# Designing a nanobody against 7,8-dihydroneopterin aldolase

The target is 7,8-dihydroneopterin aldolase: MDIVYIRDLRIDTIIGIYDWEREVRQTVSIDLEMATDIRQAAATDDIQYALNYKAVSKRLISYVENRNALLVETLAEELAALIREEFQVPWLRLRLSKPGAVRGSRDVGLIIERGTKPAQASSE

The starting nanobody, numbered sequentially along its chain, is: QLQLVESGGGLVQAGGSLRLSCTASGSYDRMGWFRQGPGKEREFVAYIKYNGGSGYYADSVKGRFTISRDNAKNTLYLQMNSLKSEDTAVYYCAAEDADRPGTEVWGKGTRVTVSS

Predicted structure:
Amino acid sequence: MDIVYIRDLRIDTIIGIYDWEREVRQTVSIDLEMATDIRQAAATDDIQYALNYKAVSKRLISYVENRNALLVETLAEELAALIREEFQVPWLRLRLSKPGAVRGSRDVGLIIERGTKPAQASSE
Amino acid sequence: QLQLVESGGGLVQAGGSLRLSCTASGSYDRMGWFRQGPGKEREFVAYIKYNGGSGYYADSVKGRFTISRDNAKNTLYLQMNSLKSEDTAVYYCAAEDADRPGTEVWGKGTRVTVSS
């Protein structure tokens, strides 16, 4: 199983339940790992066969910037469903975090895994 | 039991500067400032990230106000520069109660008057 990943994608959004959080944009960070098969792209050296991580990033940015969710749980579930469905990703792991939200922590957030890992390709 | 006490308000001429302080006693996560001008609803001014870095600011104060804190003194500051008559308000300190998730605690406020 090959992985294409995006690390520390920073997006400004309205997130959280406190009064001030509904008034101003906070930066959230996304790590995303997506199951894929890189062999055709590698064999052809042709970008049309690669998972388009630029398009994924653009989609995440536009959704998160406009969603204004209350809970990170809600946002993470919606992002996972959106990416799996729109990009045909069979399995992903998503980390969504809010830097500086709790005293003494660098960040707080959640990690979710959704979908079914594809079977490994046979190597003969 | 989180308690907040503001100080530093007063009368200042337009273009001047003023520094507000808010001292916290109790457990908190993030802290910030709101204000309420005459005949207006309370509005957000600035909020600070607990782990340092730049704060969050309302557009109306960006570049003029700076939020900071001194963790040793449990004190939040608001440095207000280039003050305008529109900045006239009662300024309130607010903090997220670390022991009661979803609860904000507010100070009694300190009055700032900007004269032309």
């Amino acid at each position: 199983m090959d992985i294409v990943y995006i690390r520390d994608l920073r997006i400004d959004t309205i997130i959280g339940i406190y009064d001030w959080e509904r008034e101003v944009r906070q930066t959230v960070s996304i790590d995303l790992e997506m199951a894929t098969d890189i062999r055709q792209a590698a064999a052809t050296d042709d970008i049309q066969y690669a998972l388009n991580y630029k398009a994924v990033s653009k989609r995440l940015i536009s959704y998160v910037e406009n969603r204004n969710a209350l809970l990170v749980e809600t946002l993470a579930e919606e992002l996972a469903a959106l990416i799996r469905e729109e990009f045909q990703v069979p399995w992903l792991r998503l980390r969504l975090s809010k830097p500086g939200a709790v005293r003494g922590s660098r960040d707080v957030g959640l990690i979710i895994e959704r979908g079914t890992k594809p079977a490994q390709a046979s190597s003969e | 039991q989180l308690q907040l006490v503001e100080s530093g308000g007063g009368l200042v001429q337009a273009g001047g500067s003023l520094r507000l302080s808010c001292t916290a006693s109790g457990s908190y996560d993030r802290m910030g400032w709101f204000r309420q001008g005459p005949g207006k609803e309370r509005e957000f001014v600035a909020y600070i990230k607990y782990n340092g870095g730049s704060g969050y600011y309302a557009d109306s104060v960006k570049g003029r106000f700076t939020i900071s804190r001194d963790n040793a003194k449990n004190t939040l500051y608001l440095q207000m520069n280039s003050l305008k008559s529109e900045d006239t308000a009662v300024y309130y300190c607010a903090a997220e109660d670390a022991d009661r998730p979803g609860t904000e605690v507010w100070g009694k406020g300190t009055r700032v008057t900007v004269s032309s």

All structures here are modelled, so every effect on binding is a prediction rather than a measurement.

## The binder's CDR loops and flanking strands

The first mutant combines Y50W and N51S in CDR2 with E104I in CDR3. The starting design has no reliable placement on the target, so what the old residues touch is unknown. The set is evaluated for its effect on binding, and the predicted call is unfavorable. The mutant cannot be placed either, and the starting design remains the parent sequence, the best design so far.

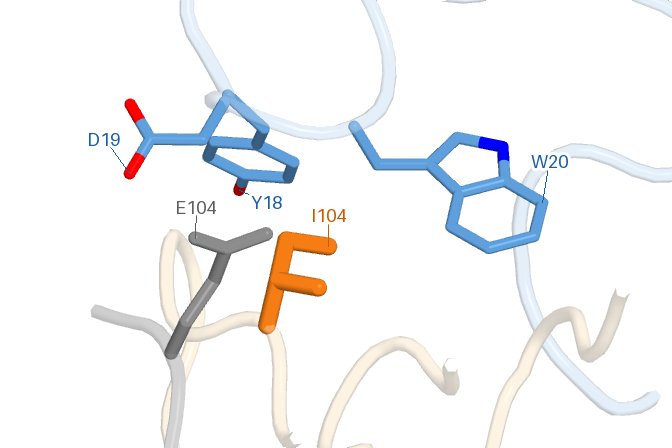
E104I near target Y18, D19 and W20, with the old side chain gray, the new one orange and target residues blue. Here and below, any dashes link polar atoms that lie close in one sampled model; the text counts only contacts that most of the models share.

Next come R30Y in CDR1, Y47S just before CDR2, and N51Q, again at positions with no known contacts. Per the model, binding moves downward relative to the parent sequence. No dependable pose emerges to explain the loss.

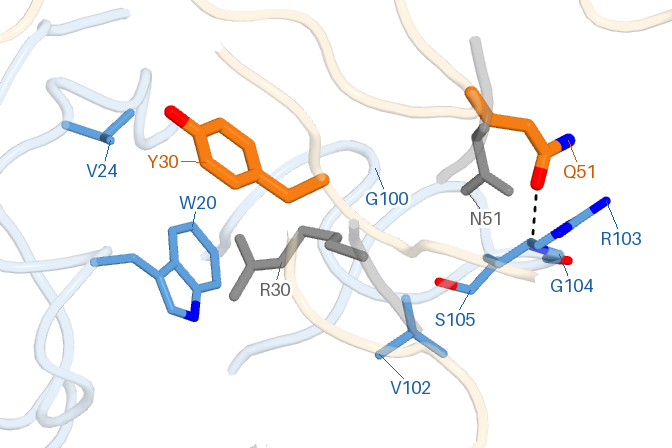
R30Y and N51Q with target W20, V24, G100 and V102 to S105.

R30Y alone exchanges the binder's flexible, positive arginine for an aromatic ring. The predicted interaction with the target suffers. The pose stays uncertain, but removing this charge is evidently not enough to help.

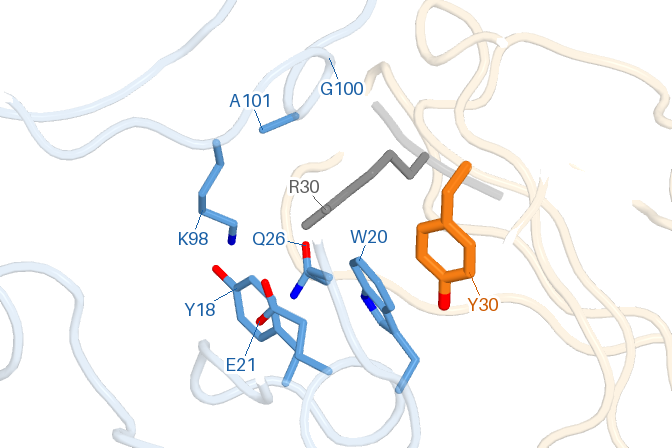
R30Y with target residues including Y18, W20 and E21.

Y50Q, Y56F and E96I remove a ring from CDR2, a hydroxyl from the following strand and a charge from CDR3. Their predicted effect on binding is unfavorable. With no settled pose, the loss cannot be traced to any one edit.

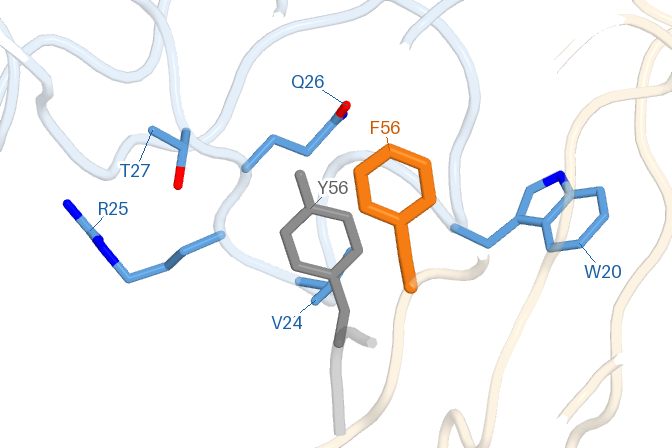
Y56F with target W20 and V24 to T27.

R30K keeps the binder's positive charge but trades the guanidinium group for an amine. Computed binding moves downward. Lysine, like tyrosine, leaves the nanobody without a clear placement, so no contacts account for the result.

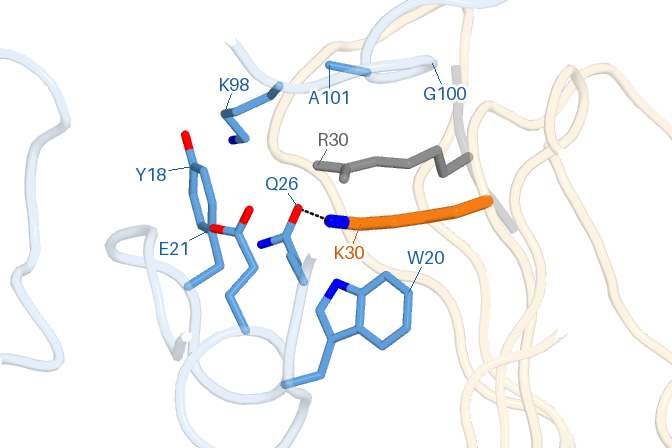
R30K with target residues including W20, E21 and Q26.

G102S adds a small polar side chain at a CDR3 glycine whose partners are unknown. The modelled interaction suffers. Serine may restrict the loop's backbone, although the pose is too uncertain to check this.

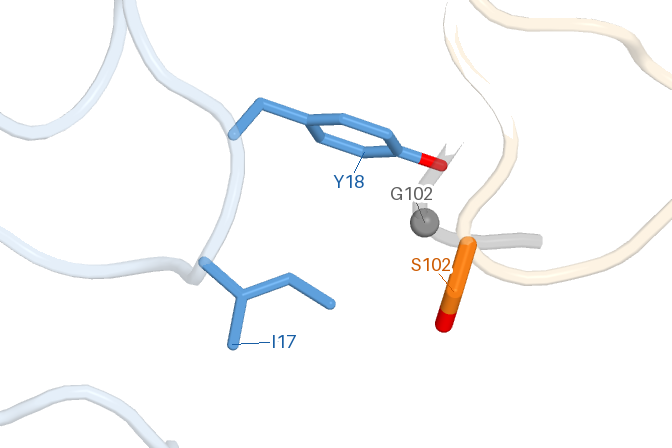
G102S with target I17 and Y18.

R30A cuts the CDR1 arginine, still without assigned contacts, back to a methyl group. The predicted call on binding is strongly favorable, and this mutant becomes the parent sequence. The nanobody now takes a credible pose, with its A30 resting against target W20. Since arginine, lysine and tyrosine all fare much worse, size is the likely explanation: a small residue may leave room for the target's bulky indole ring.

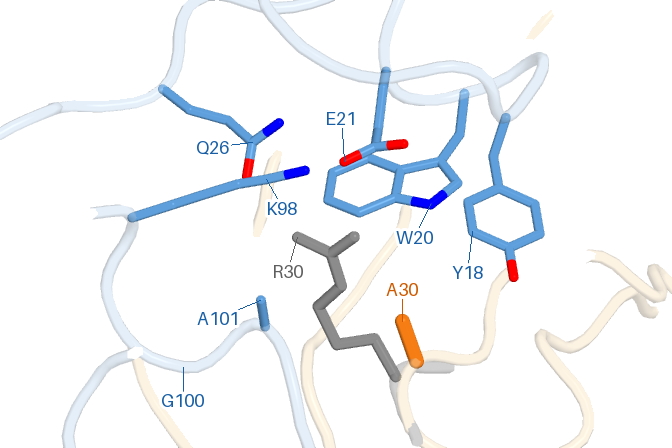
R30A with target residues including Y18, W20 and Q26.

D97S removes a negative charge from a CDR3 residue that has no persistent contact with the target. Modelled binding moves neither clearly up nor down, and the edit is not kept. Serine finds no lasting partner either, which probably explains the indifference. Elsewhere, binder K49 loses its packing against target G100 at little apparent cost.

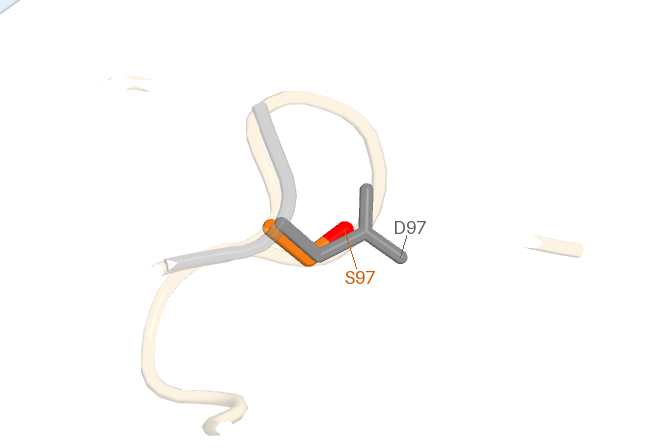
D97S, with no target residue near enough to be drawn.

## Around target W20, Q26 and the G100 to S105 loop

K49Y replaces a CDR2 lysine that lies against target W20 and G100 and hydrogen-bonds to target Q26 and the P99 backbone. The predicted interaction suffers, so the parent sequence stands. Tyrosine packs against target W20, Q26 and A101 and keeps the bond to Q26, but not the one to P99. Binder N51 gains a bond to the target G100 backbone, while binder S27 loses its bond to target R103 and binder E104 parts from target D19. Lysine's flexible reach may suit this spot, though the wider shifts blur the cause.

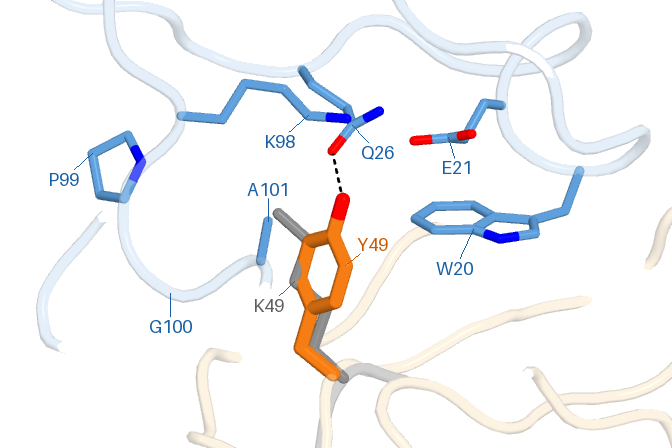
K49Y with target residues including W20, Q26, P99 and G100.

Y56I puts a branched aliphatic side chain in place of a binder ring that touches target W20, V24 and Q26. The computed effect on binding is strongly unfavorable. Isoleucine still meets W20 and V24 but no longer reaches Q26. This suggests that the patch needs tyrosine's broad, long side chain, and that hydrophobicity alone is insufficient.

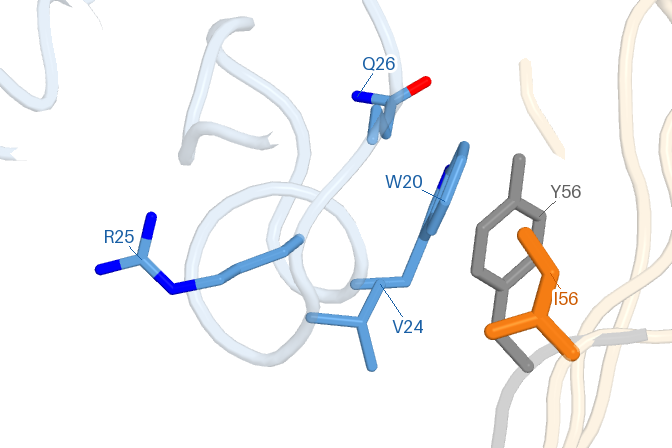
Y56I with target W20, V24, R25 and Q26.

D29Y, Y47L and N51L arrive together. Binder D29 touches target V102 and hydrogen-bonds to the R103 backbone, and binder Y47 leans on target W20. Binder N51 contacts target R103 and bonds to the backbone of V102, G104 and S105. Per the model, binding moves sharply downward, and the nanobody no longer has a trustworthy pose. Losing polar partners for the target's loop along with a ring beside W20 is a plausible cause, but the edits cannot be separated.

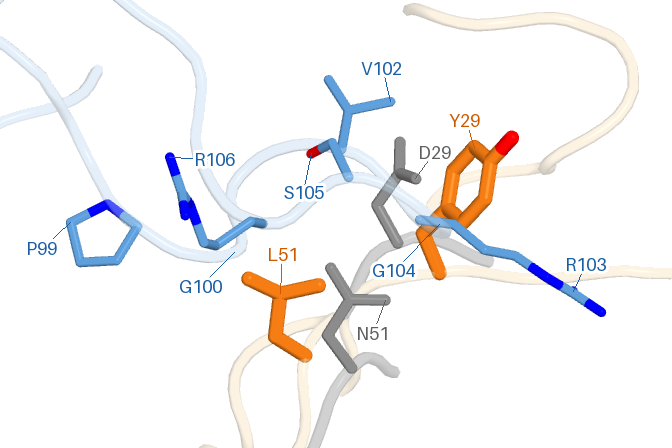
N51L and D29Y, laid onto the earlier design's pose, with target P99, G100 and V102 to R106.

Y47R changes only the binder tyrosine that leans on target W20, making it long and charged. The predicted interaction suffers greatly, and a defined pose is again lost. Arginine can stack on tryptophan, but here it apparently cannot replace the neutral ring, perhaps because burying its charge is costly.

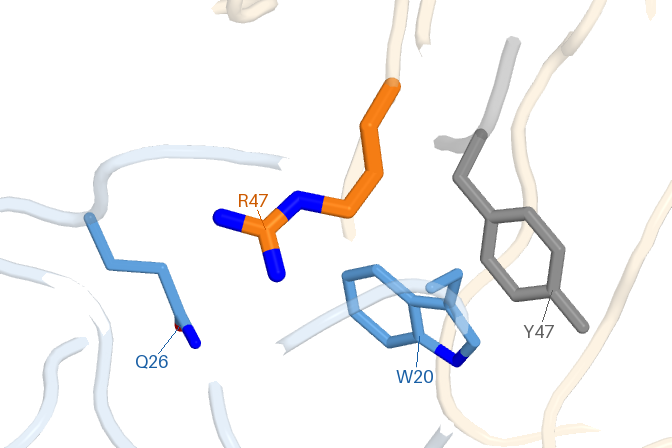
Y47R with target W20 and Q26.

## Target I17 to W20 and the neighbouring loop

G102V alters the CDR3 glycine, whose backbone in the current parent sequence hydrogen-bonds to target Y18. The predicted call is neutral, and glycine stays. Valine gives up that bond and packs against target I17, so a hydrophobic gain may offset a polar loss.

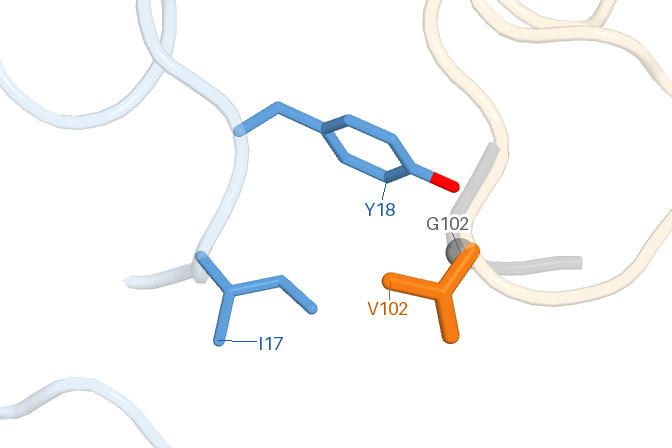
G102V with target I17 and Y18.

K49Y returns, now with E96I and P101L in CDR3. Binder K49 contacts target W20, Q26, P99 and G100. Binder E96 lies against target Y18, hydrogen-bonds to W20 and sits near the like-charged E21, while binder P101 only grazes Y18. Computed binding stays about level, and the parent sequence is retained.

The new Y49 packs against target W20, Q26 and P99 to A101 and bonds to Q26. Binder I96 touches only target Y18, and binder L101 has no stable partner. Binder S27 loses its bond to target R103, and binder A30 its contact with W20. Because K49Y alone is unfavorable, the CDR3 edits seem to compensate, possibly by easing repulsion from target E21.

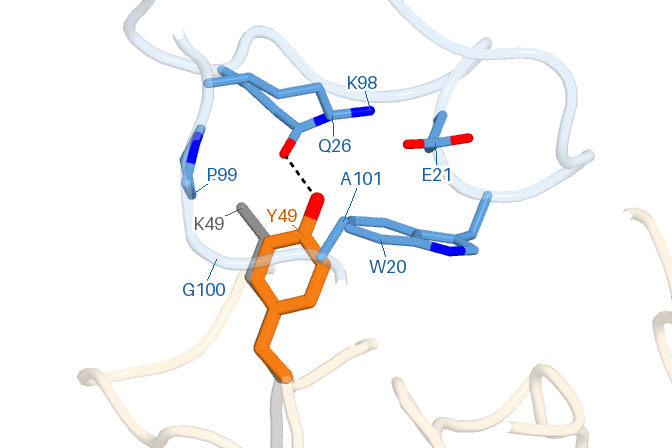
K49Y with target W20, E21, Q26 and K98 to A101.

N51S shortens the binder asparagine that touches target R103 and bonds to the backbone of V102, G104 and S105. The modelled interaction is essentially unaffected, and the edit is not carried forward. Serine instead packs against target G100 and bonds to its backbone, while binder K49 loses G100 and binder S27 loses its bond to target R103. The target's loop appears to offer a small polar residue alternative backbone partners.

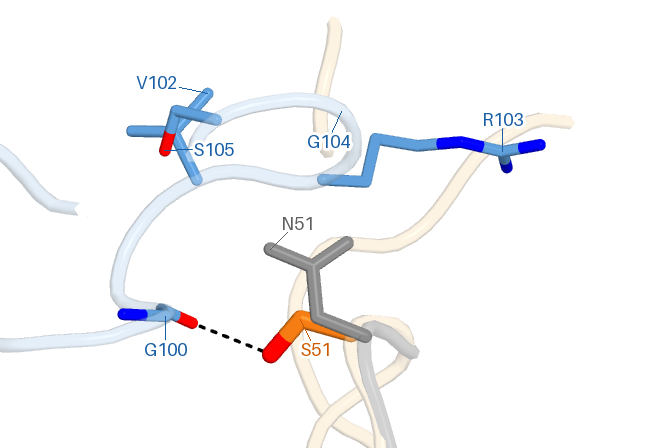
N51S with target G100 and V102 to S105.

E96D, D97S and E104N all edit acidic residues in CDR3. Binder E96 contacts target Y18 and W20 close to E21, binder D97 has no regular partner, and binder E104 lies against target Y18 and the negatively charged D19. The predicted call on binding is favorable, and this mutant becomes the parent sequence.

Binder D96 keeps the packing on target Y18 and the bond to W20 without the close approach to E21. Binder N104 hydrogen-bonds to target D19, and the binder S97 backbone bonds to target Y18. The bonds from binder G102 to target Y18 and from binder S27 to target R103 are lost. Reduced charge repulsion is a reasonable explanation, but the credit belongs to the set, since only D97S is tested alone and it is neutral.

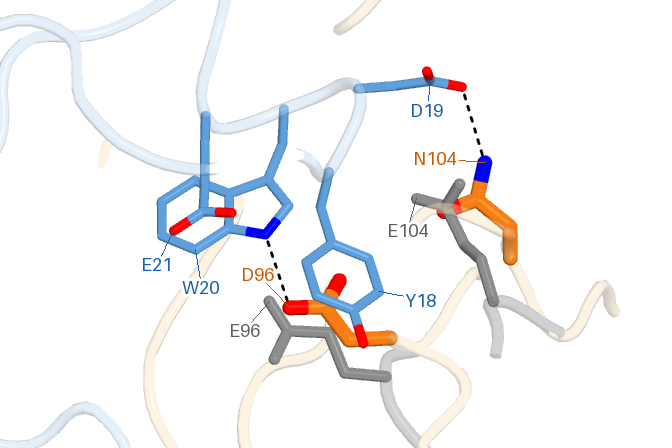
E96D and E104N with target Y18, D19, W20 and E21.

## The interface as a whole

The best design carries R30A, E96D, D97S and E104N: QLQLVESGGGLVQAGGSLRLSCTASGSYDAMGWFRQGPGKEREFVAYIKYNGGSGYYADSVKGRFTISRDNAKNTLYLQMNSLKSEDTAVYYCAADSADRPGTNVWGKGTRVTVSS

It is predicted to bind far better than the starting nanobody, with moderate confidence in the modelled interface.

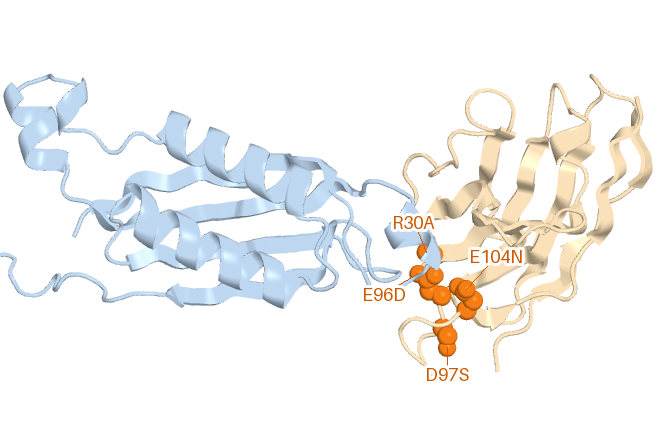
The whole final complex, with the target pale blue, the binder pale orange and side chains that differ from the start as orange spheres.

The predictions favor a binder that surrounds target W20, as binder A30, F34, F44, Y47 and Y56 do. They prefer a small side chain at position 30 and tyrosines at 47 and 56, while the phenylalanines remain untested. Lysine at binder position 49 supplies hydrogen bonds to target Q26 and the P99 backbone.

Along the target's G100 to S105 loop, the models favor compact polar residues that can bond to backbone: binder D29, and asparagine or serine at 51. Binder S27 and Y50 add contacts with target R103. Near the acidic target D19 and E21, they favor a less acidic CDR3 that still makes hydrogen bonds, here D96, S97 and N104 together.

The choices to avoid, by these predictions, are long or bulky residues at binder position 30, arginine at 47, isoleucine at 56, tyrosine alone at 49, and the combined change of 29, 47 and 51 to more hydrophobic residues.